Q: The target is a DUF4065 domain-containing protein from Archaea: MEDNARDYIIDSGMKLLGQQTLANEKGRRSFQSLCFLMQCMAGEHNYKFDWRNSRPYSETLEDEMSEKLAAALRGYPTTKNKDFLQIISGLEEGTLNAHELLDISASYEFVKRAIVLEGRRAIEFITEHPDKKSLVDRLCPNEDYMQIDSKLGQLSHDMQELIRLNLG

The starting binder is a nanobody: EVQLVESGGGLVQPGGSLRLSCAASGRTSSIFAMGWFRQAPGQEREFVALIFLNNGYTDYSDSAKGRFTISRDNAKNTVYLQMNSLKPEDTGVYFCAAWAVGPRFKQYWGQGTQVTVSS

Folding the sequences together gives this model.
């Protein structure tokens, strides 16, 4: 795929989350999650994502985010503020914040698409990681693996739809 | 609300080296990047180098690449510019810059330190 496809993904992420999210680690993690989801939605493989620290991560994307931020600091115009994070917060009852919702959504999709686990096995893999177990326990208190899988599936779908609507 | 104090400038012969320092004080917790610009007489201020304080990413102007190295000491809220193989065209006032998080990036400047490269 051409460099234009990678530029589209990263420029879209900057449009949705704002350049200032690139200034800290939480923001960059959310940026990684968002770009992974956008790549999945486009059916593209422009960035190679691995499972790192319990989430999808691309070193190439991380480097390009730094390049884009550095260019902005040299004199390019600032992007819009973080309206999309506020919109994401509306996807559920408010037990998870927007960063956590992006994180669990991207993680679920990676486990299903790249690790190729389904149902109970997917949830077991995700909840092996303490940070992810904490998110799942808060989002799905007292629910069995089938209910958790259904809820994460719906959340991931709703997240992807919300991304599509706010780019278009 | 952020103060930047440069040091390390001076007179040096061509081929020589200098190390500039910039210490940040005040509301430094919002600073995510620091860097250096320089200005020769009659010229516009030009970018030299920057560094992100969180991950250490560095960026250099074409004229600085290979000769200058920017580095950080987060414990001291200080960045350094090691300048090697200095040339007369490197002569100018070197300004420290810092960028802080906000609705828009807020930029702060130091007072500048003179670097003169002459025989």
């Amino acid at each position: 795929m051409e460099d234009n496809a990678r530029d589209y993904i990263i420029d879209s992420g900057m449009k949705l989350l704002g350049q200032q999210t690139l200034a800290n680690e939480k923001g960059r993690r959310s940026f990684q999650s968002l770009c992974f989801l956008m790549q999945c939605m486009a059916g593209e493989h422009n960035y190679k994502f691995d499972w790192r620290n319990s989430r999808p991560y691309s070193e190439t994307l991380e480097d390009e985010m730094s390049e884009k931020l550095a260019a902005a600091l040299r004199g390019y115009p600032t992007t819009k503020n973080k309206d999309f994070l506020q919109i994401i917060s509306g996807l559920e009852e408010g037990t998870l914040n927007a960063h956590e919702l992006l994180d669990i959504s991207a993680s679920y999709e990676f486990v299903k698409r790249a690790i190729v686990l389904e149902g109970r096995r997917a949830i077991e893999f995700i909840t092996e990681h303490p940070d992810k177990k904490s998110l799942v326990d808060r989002l799905c208190p007292n629910e069995d693996y089938m209910q958790i899988d259904s809820k994460l599936g719906q959340l991931s779908h709703d997240m992807q739809e919300l991304i599509r609507l706010n780019l278009g | 609300e952020v103060q930047l104090v440069e040091s390390g400038g001076g007179l040096v012969q061509p081929g020589g080296s200098l190390r500039l320092s910039c210490a940040a004080s005040g509301r430094t917790s919002s600073i995510f990047a620091m860097g250096w610009f320089r200005q020769a007489p009659g010229q516009e201020r030009e970018f030299v180098a920057l560094i992100f304080l969180n991950n250490g990413y560095t960026d250099y102007s074409d004229s600085a690449k290979g000769r200058f190295t920017i580095s950080r000491d987060n414990a001291k809220n200080t960045v350094y510019l090691q300048m090697n193989s200095l040339k007369p065209e490197d002569t100018g006032v070197y300004f420290c810059a810092a960028w802080a998080v906000g609705p828009r990036f807020k930029q702060y400047w130091g007072q500048g330190t003179q670097v003169t490269v002459s025989s």

A: Every structure and binding outcome here is a computed prediction, not a measurement.

Q: The binder's Tyr57 rests on target Ser66 and Glu67, Trp99 on target Leu73, and Pro103's backbone hydrogen-bonds to target Gln20. Would a Tyr57Asn/Trp99Met/Pro103Asn variant lose grip?

A: Yes, its predicted grip loosens sharply, and no reliable binding pose emerges. Losing two aromatic contacts may be responsible, but the three changes cannot be separated. The starting design remains the parent sequence.

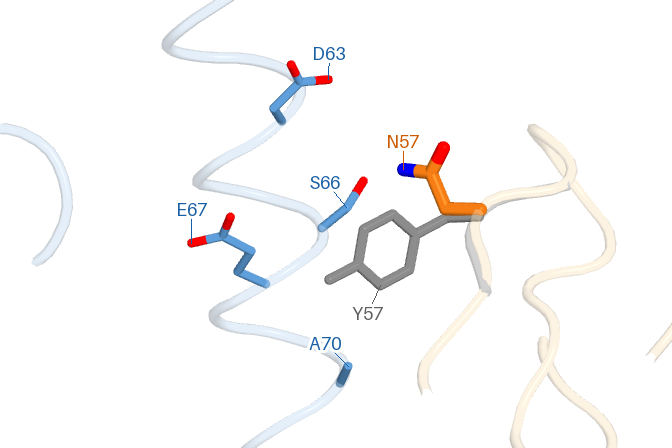
Tyr57Asn is laid onto the parent's pose, with the old side chain gray, the new one orange, and target Asp63, Ser66, Glu67 and Ala70 blue. Dashes in these pictures mark polar contacts in a single prediction; the description keeps to bonds found in a majority of the models.

Q: Binder Phe32 touches target Ala23, Leu69 and Leu73, while Phe52 touches target Ser66, Leu69 and Ala70. What would you expect Phe32Trp/Phe52Tyr to do to binding strength?

A: Probably weaken it greatly. The variant cannot be placed with confidence. Both rings gain bulk and a polar group, which this largely nonpolar patch may not accommodate.

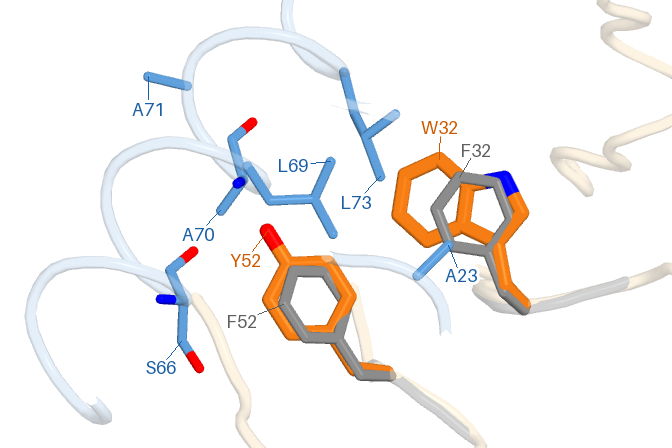
Phe32Trp/Phe52Tyr is overlaid on the parent's pose near target Ala23, Ser66, Leu69, Ala70 and Leu73.

Q: Phe32Asn/Tyr57Glu replaces the binder's ring on that same patch and the one beside target Ser66 and Glu67. Predict the consequence for target engagement.

A: Probably much weaker engagement, again without a dependable pose. Asparagine would cover the leucines poorly, and glutamate could repel target Glu67; either might explain it.

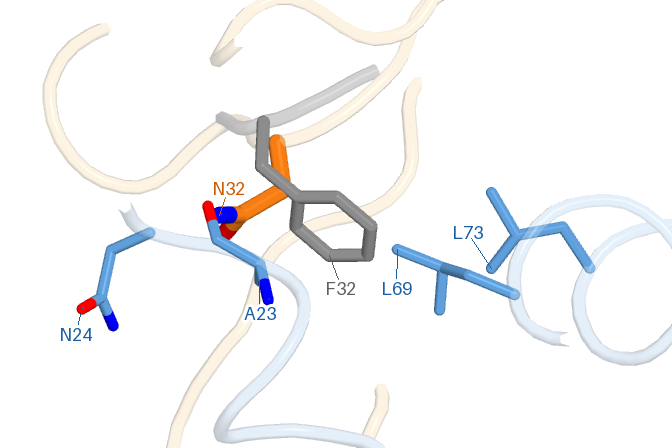
Phe32Asn is overlaid on the parent's pose beside target Ala23, Asn24, Leu69 and Leu73.

Q: Would Trp99Val alone, changing the CDR3 residue that lies against target Leu73, cost the binder its grip?

A: Yes, the modelled grip is far looser, with no convincing pose. This single change shows that position 99 matters, probably because valine is too short to replace the broad ring.

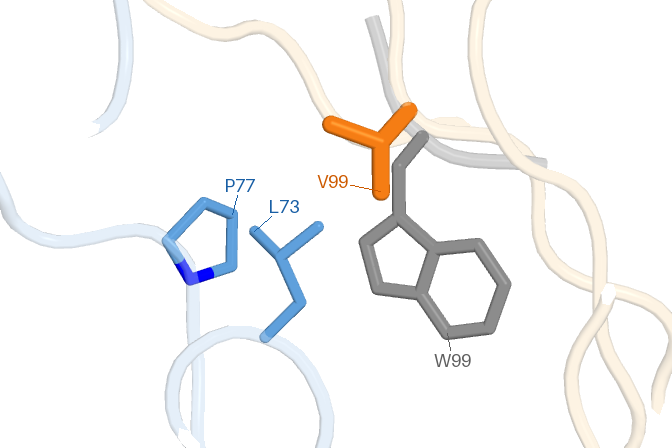
Trp99Val is shown with target Leu73 and Pro77.

Q: In the binder's CDR2, Asn54 only grazes target Ala23 and Glu25, and Tyr57 sits on target Ser66 and Glu67. What should Asn54Val/Tyr57Trp do to binding?

A: Probably strengthen it, and this becomes the parent sequence. Val54 nestles against target Asn24, Glu25 and Arg28. Trp57 keeps tyrosine's contacts and adds target Ala70, while binder Phe52 now reaches target Leu73. Broader packing is the likely benefit, though neither change can be credited alone.

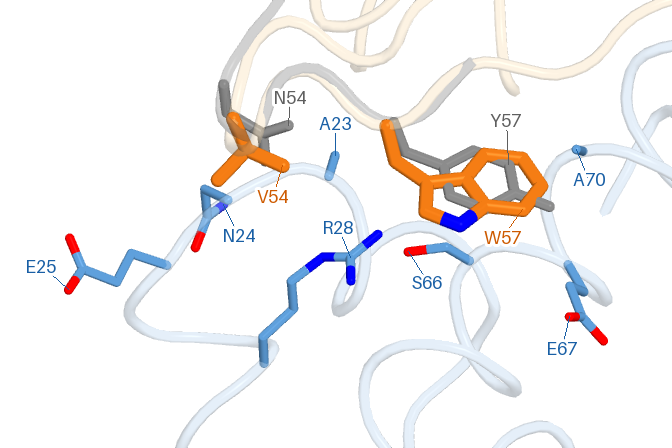
Asn54Val/Tyr57Trp is shown with target Asn24, Glu25, Arg28, Ser66, Glu67 and Ala70.

Q: Binder Phe105, in CDR3, contacts target Gln19, Gln20, Leu69 and Leu73. What do you predict for engagement with Phe105Ile?

A: Probably much stronger engagement, so the change joins the parent sequence. Ile105 keeps target Gln20 and Leu73 and trades Gln19 and Leu69 for Pro77, while binder Val101 gains contact with target Gln20. The smaller, branched side chain may let the loop settle more snugly.

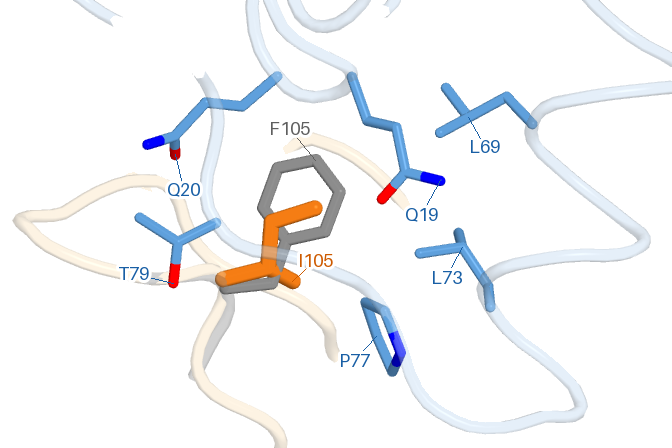
Phe105Ile is shown among target Gln19, Gln20, Leu69, Leu73, Pro77 and Thr79.

Q: Binder Asn55 hardly reaches target Arg28, Glu62 and Ser66. Would Asn55Arg loosen the grip?

A: Yes, the predicted grip loosens. Arg55 forms salt bridges with target Glu25 and Glu62 but also approaches the target's positive Arg28. Binder Val54 loses target Asn24 and Arg28, and binder Phe52 loses target Leu73. Repulsion and disturbed packing plausibly outweigh the salt bridges.

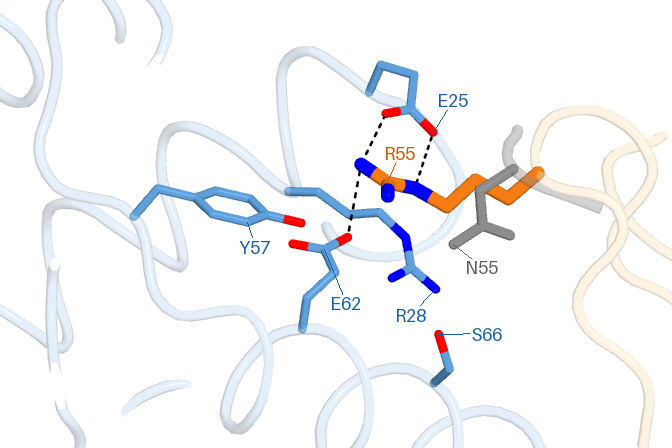
Asn55Arg is shown near target Glu25, Arg28, Glu62 and Ser66.

Q: Binder Ala33, in CDR1, just brushes target Leu73. What would you expect Ala33Gly to do to binding, if anything?

A: Probably weaken it. Gly33 makes no lasting target contact, and binder Ile105 loses target Pro77. Glycine's flexibility may unsettle the neighboring loops.

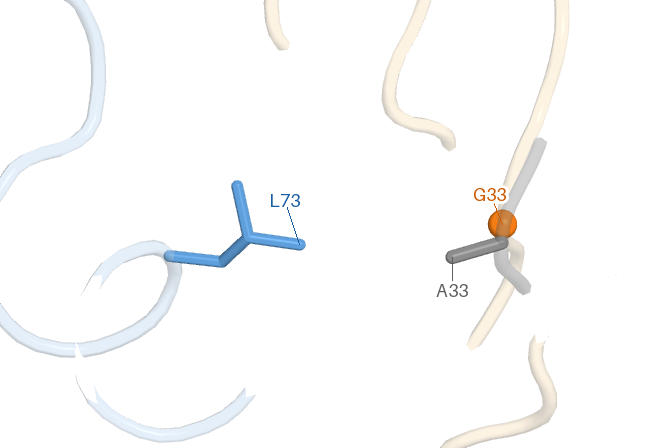
Ala33Gly is shown beside target Leu73.

Q: Ala33Ser/Val54Ile/Arg104Leu changes that same alanine, the valine on target Asn24, Glu25 and Arg28, and an arginine on target Thr79. Predict the effect on engagement.

A: Probably weaker engagement. Ser33 still skims target Leu73, Ile54 retains only target Asn24, and Leu104 has no consistent contact. Binder Gly102 also loses its backbone hydrogen bond to target Gln20. Any of these losses could contribute.

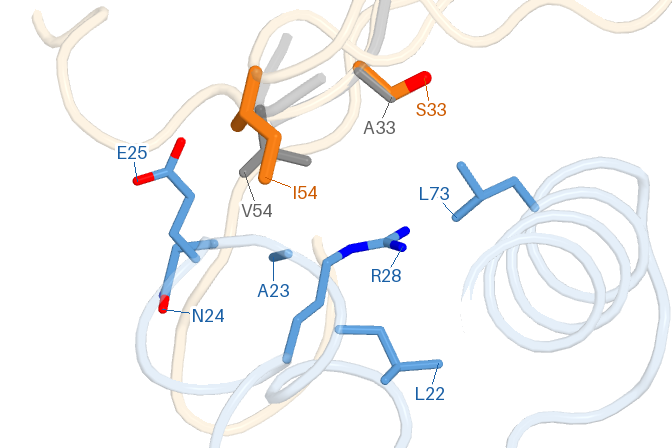
Val54Ile and Ala33Ser are shown with target Asn24, Glu25, Arg28 and Leu73.

Q: Binder Phe32 now lies against target Ala23 and Leu73, and Val101 against target Gln20. Would a Phe32Ile/Val101Asn variant lose grip?

A: Yes, its computed grip loosens greatly. Ile32 touches target Ala23 but no longer Leu73. Asn101 stays on target Gln20 and adds a hydrogen bond to its backbone. The missing ring is thus the likelier cause, although a polar residue at 101 may carry its own cost.

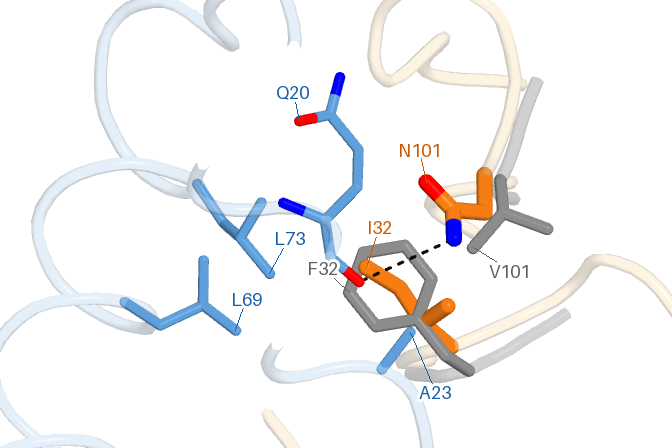
Phe32Ile/Val101Asn is shown with target Gln20, Ala23, Leu69 and Leu73.

Q: Binder Asp59 forms a salt bridge with target Arg74. How would you expect Asp59Pro to affect binding strength?

A: Probably weaken it severely, leaving no trustworthy pose. Proline cannot pair with the arginine, and it lacks a backbone amide hydrogen, so it may also distort the binder's strand.

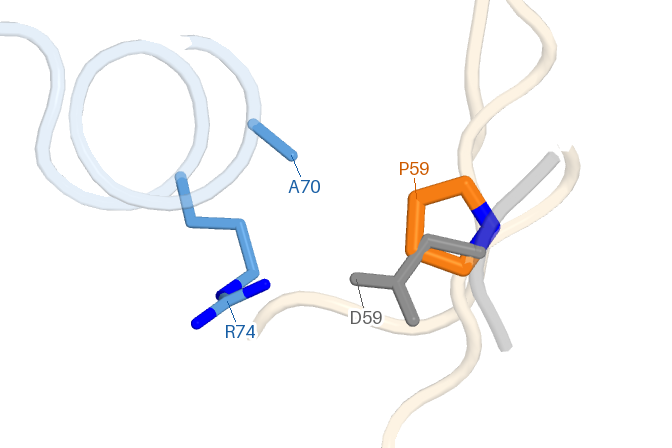
Asp59Pro is shown with target Ala70 and Arg74.

Q: Binder Ile105 sits among target Gln20, Leu73 and Pro77. What is the predicted consequence of Ile105Leu for engagement?

A: Probably weaker engagement. Leu105 holds target Gln20 and Leu73 but misses Pro77. The two side chains are isomers, so the position of the branch seems to matter.

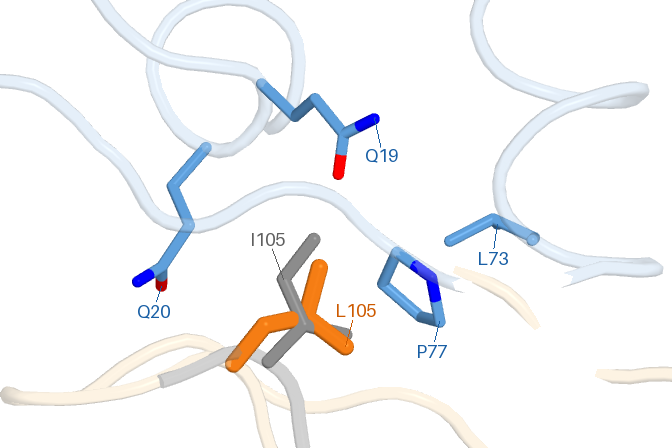
Ile105Leu is shown with target Gln19, Gln20, Leu73 and Pro77.

Q: Binder Arg104 leans on target Thr79. Would the grip slip with Arg104Ile?

A: No, the predicted grip stays about the same, and the parent sequence is kept. Ile104 also touches target Thr79, suggesting that the positive charge contributes little here.

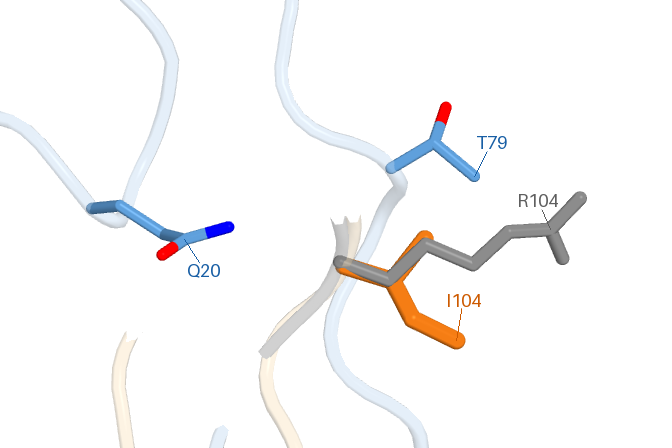
Arg104Ile is shown near target Gln20 and Thr79.

Q: Binder Phe52 covers target Ser66, Leu69, Ala70 and Leu73, Arg104 meets target Thr79, and Gln107 grazes target Leu73. What would you expect from Phe52Leu/Arg104Ser/Gln107Arg?

A: Probably stronger binding, and all three changes enter the parent sequence. Leu52 keeps only target Ser66 and Leu69. Ser104 lightly touches target Gln20 and Thr79, as Arg107 does target Leu73, Gly75 and Tyr76.

Those contacts do not explain the gain, which may come from neighbors settling differently. Binder Phe32 regains target Leu69, Val54 adds target Ala23, and Asn55 hydrogen-bonds to target Ser66, although Trp57 loses target Ala70. Which change helps is unresolved.

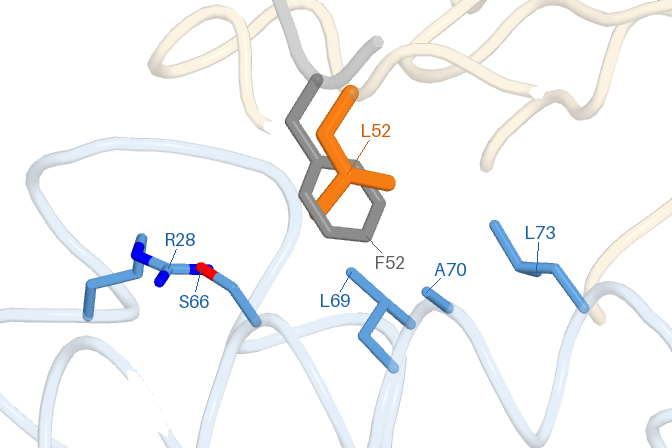
Phe52Leu is shown with target Arg28, Ser66, Leu69, Ala70 and Leu73.

Q: Binder Trp57 now rests on target Asp63, Ser66 and Glu67, and Ile105 on target Gln20, Leu73, Pro77 and Thr79. Predict engagement when Trp57Tyr/Ile105Phe restores the original residues.

A: Probably weaker engagement. Tyr57 exchanges target Asp63 for Ala70, and Phe105 exchanges target Pro77 and Thr79 for Gln19 and Leu69. Losing the target's Pro77 loop fits the earlier results at binder position 105, though tyrosine may share the blame.

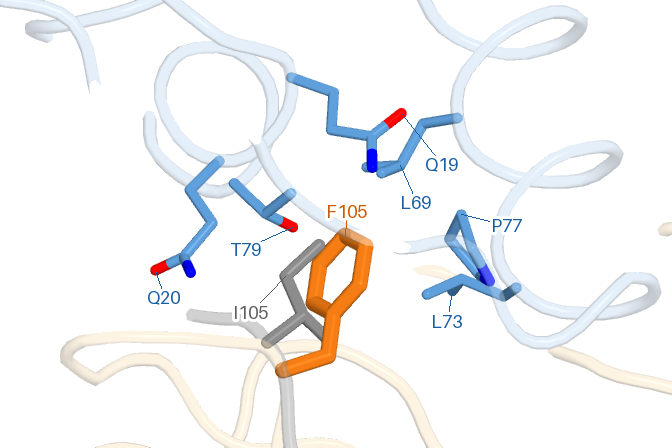
Ile105Phe is shown among target Gln19, Gln20, Leu69, Leu73, Pro77 and Thr79.

Q: Binder Val54 contacts target Ala23, Asn24, Glu25 and Arg28, and Asn55 hydrogen-bonds to target Ser66. Would Val54Gly/Asn55Arg lose grip?

A: Yes, the modelled grip loosens. Gly54 has no stable contact, and Arg55 gives up the hydrogen bond for salt bridges to target Glu25 and Glu62, again close to Arg28. Lost packing and charge repulsion are both plausible causes.

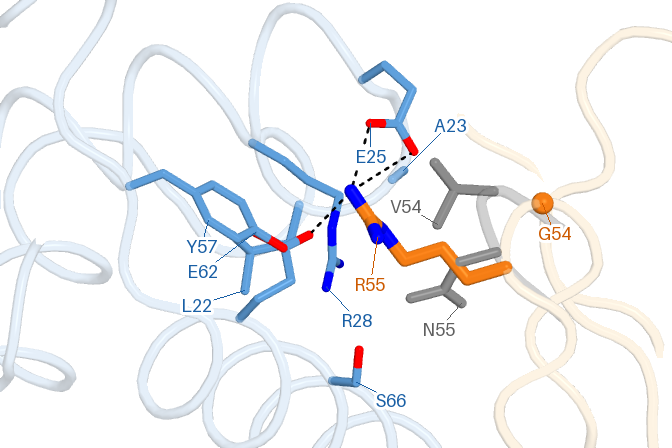
Val54Gly/Asn55Arg is shown with target Ala23, Glu25, Arg28, Glu62 and Ser66.

Q: Binder Asp59 touches target Ala70 and pairs with Arg74, while binder Trp99 lies on target Leu73. What would you expect Asp59Asn/Trp99Tyr to do to binding?

A: Probably little or nothing, so the parent sequence stays. Asn59 keeps target Ala70 and hydrogen-bonds to Glu67 and Arg74. Tyr99 contacts target Leu73 and Pro77 and hydrogen-bonds to the Leu73 backbone. Binder Leu50 also reaches target Leu73, and Trp57 hydrogen-bonds to target Glu67. Both replacements may preserve the old roles, or a gain may offset a loss.

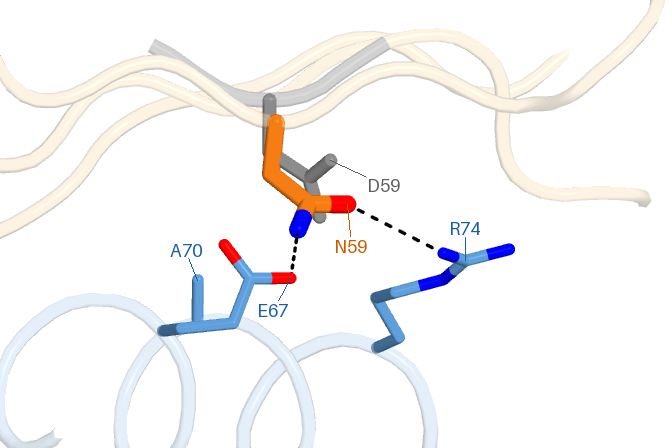
Asp59Asn is shown with target Glu67, Ala70 and Arg74.

Q: Which sequence comes out best overall?

A: The one carrying Phe52Leu/Asn54Val/Tyr57Trp/Arg104Ser/Phe105Ile/Gln107Arg. It has a confidently modelled interface and is predicted to bind far better than the start: EVQLVESGGGLVQPGGSLRLSCAASGRTSSIFAMGWFRQAPGQEREFVALILLVNGWTDYSDSAKGRFTISRDNAKNTVYLQMNSLKPEDTGVYFCAAWAVGPSIKRYWGQGTQVTVSS

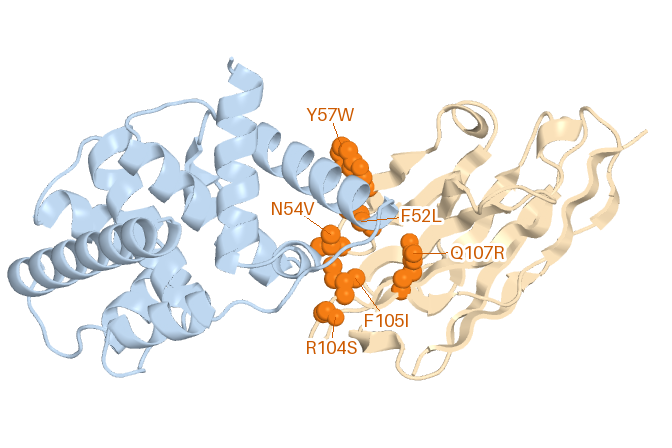
The whole final complex is shown with the target pale blue, the binder pale orange, and side chains that differ from the start as orange spheres.

Q: What does this target want from a binder?

A: The predictions favor nonpolar cover over target Ala23, Leu69, Ala70 and especially Leu73. On the binder, that means phenylalanine at 32, an aromatic ring at 99 and support from Leu50 and Leu52, though the evidence at 32 and 52 comes only from combined changes. The clearest preference is isoleucine at 105, which spans target Gln20, Leu73 and Pro77 and outperforms both leucine and phenylalanine.

Around that core, they favor binder Val54 against target residues 23 to 25 and Arg28, together with Trp57 along the target helix at Ser66 and Glu67. Small polar residues suit binder position 55, facing target Ser66, and position 59, where aspartate or perhaps asparagine meets target Arg74 alongside binder Phe47. The CDR3 backbone adds hydrogen bonds to target Gln20 and Asn81, while binder position 104 seems tolerant.

The predictions disfavor valine at binder position 99, proline at 59, glycine at 33 and arginine at 55, where new salt bridges come with a like charge close by.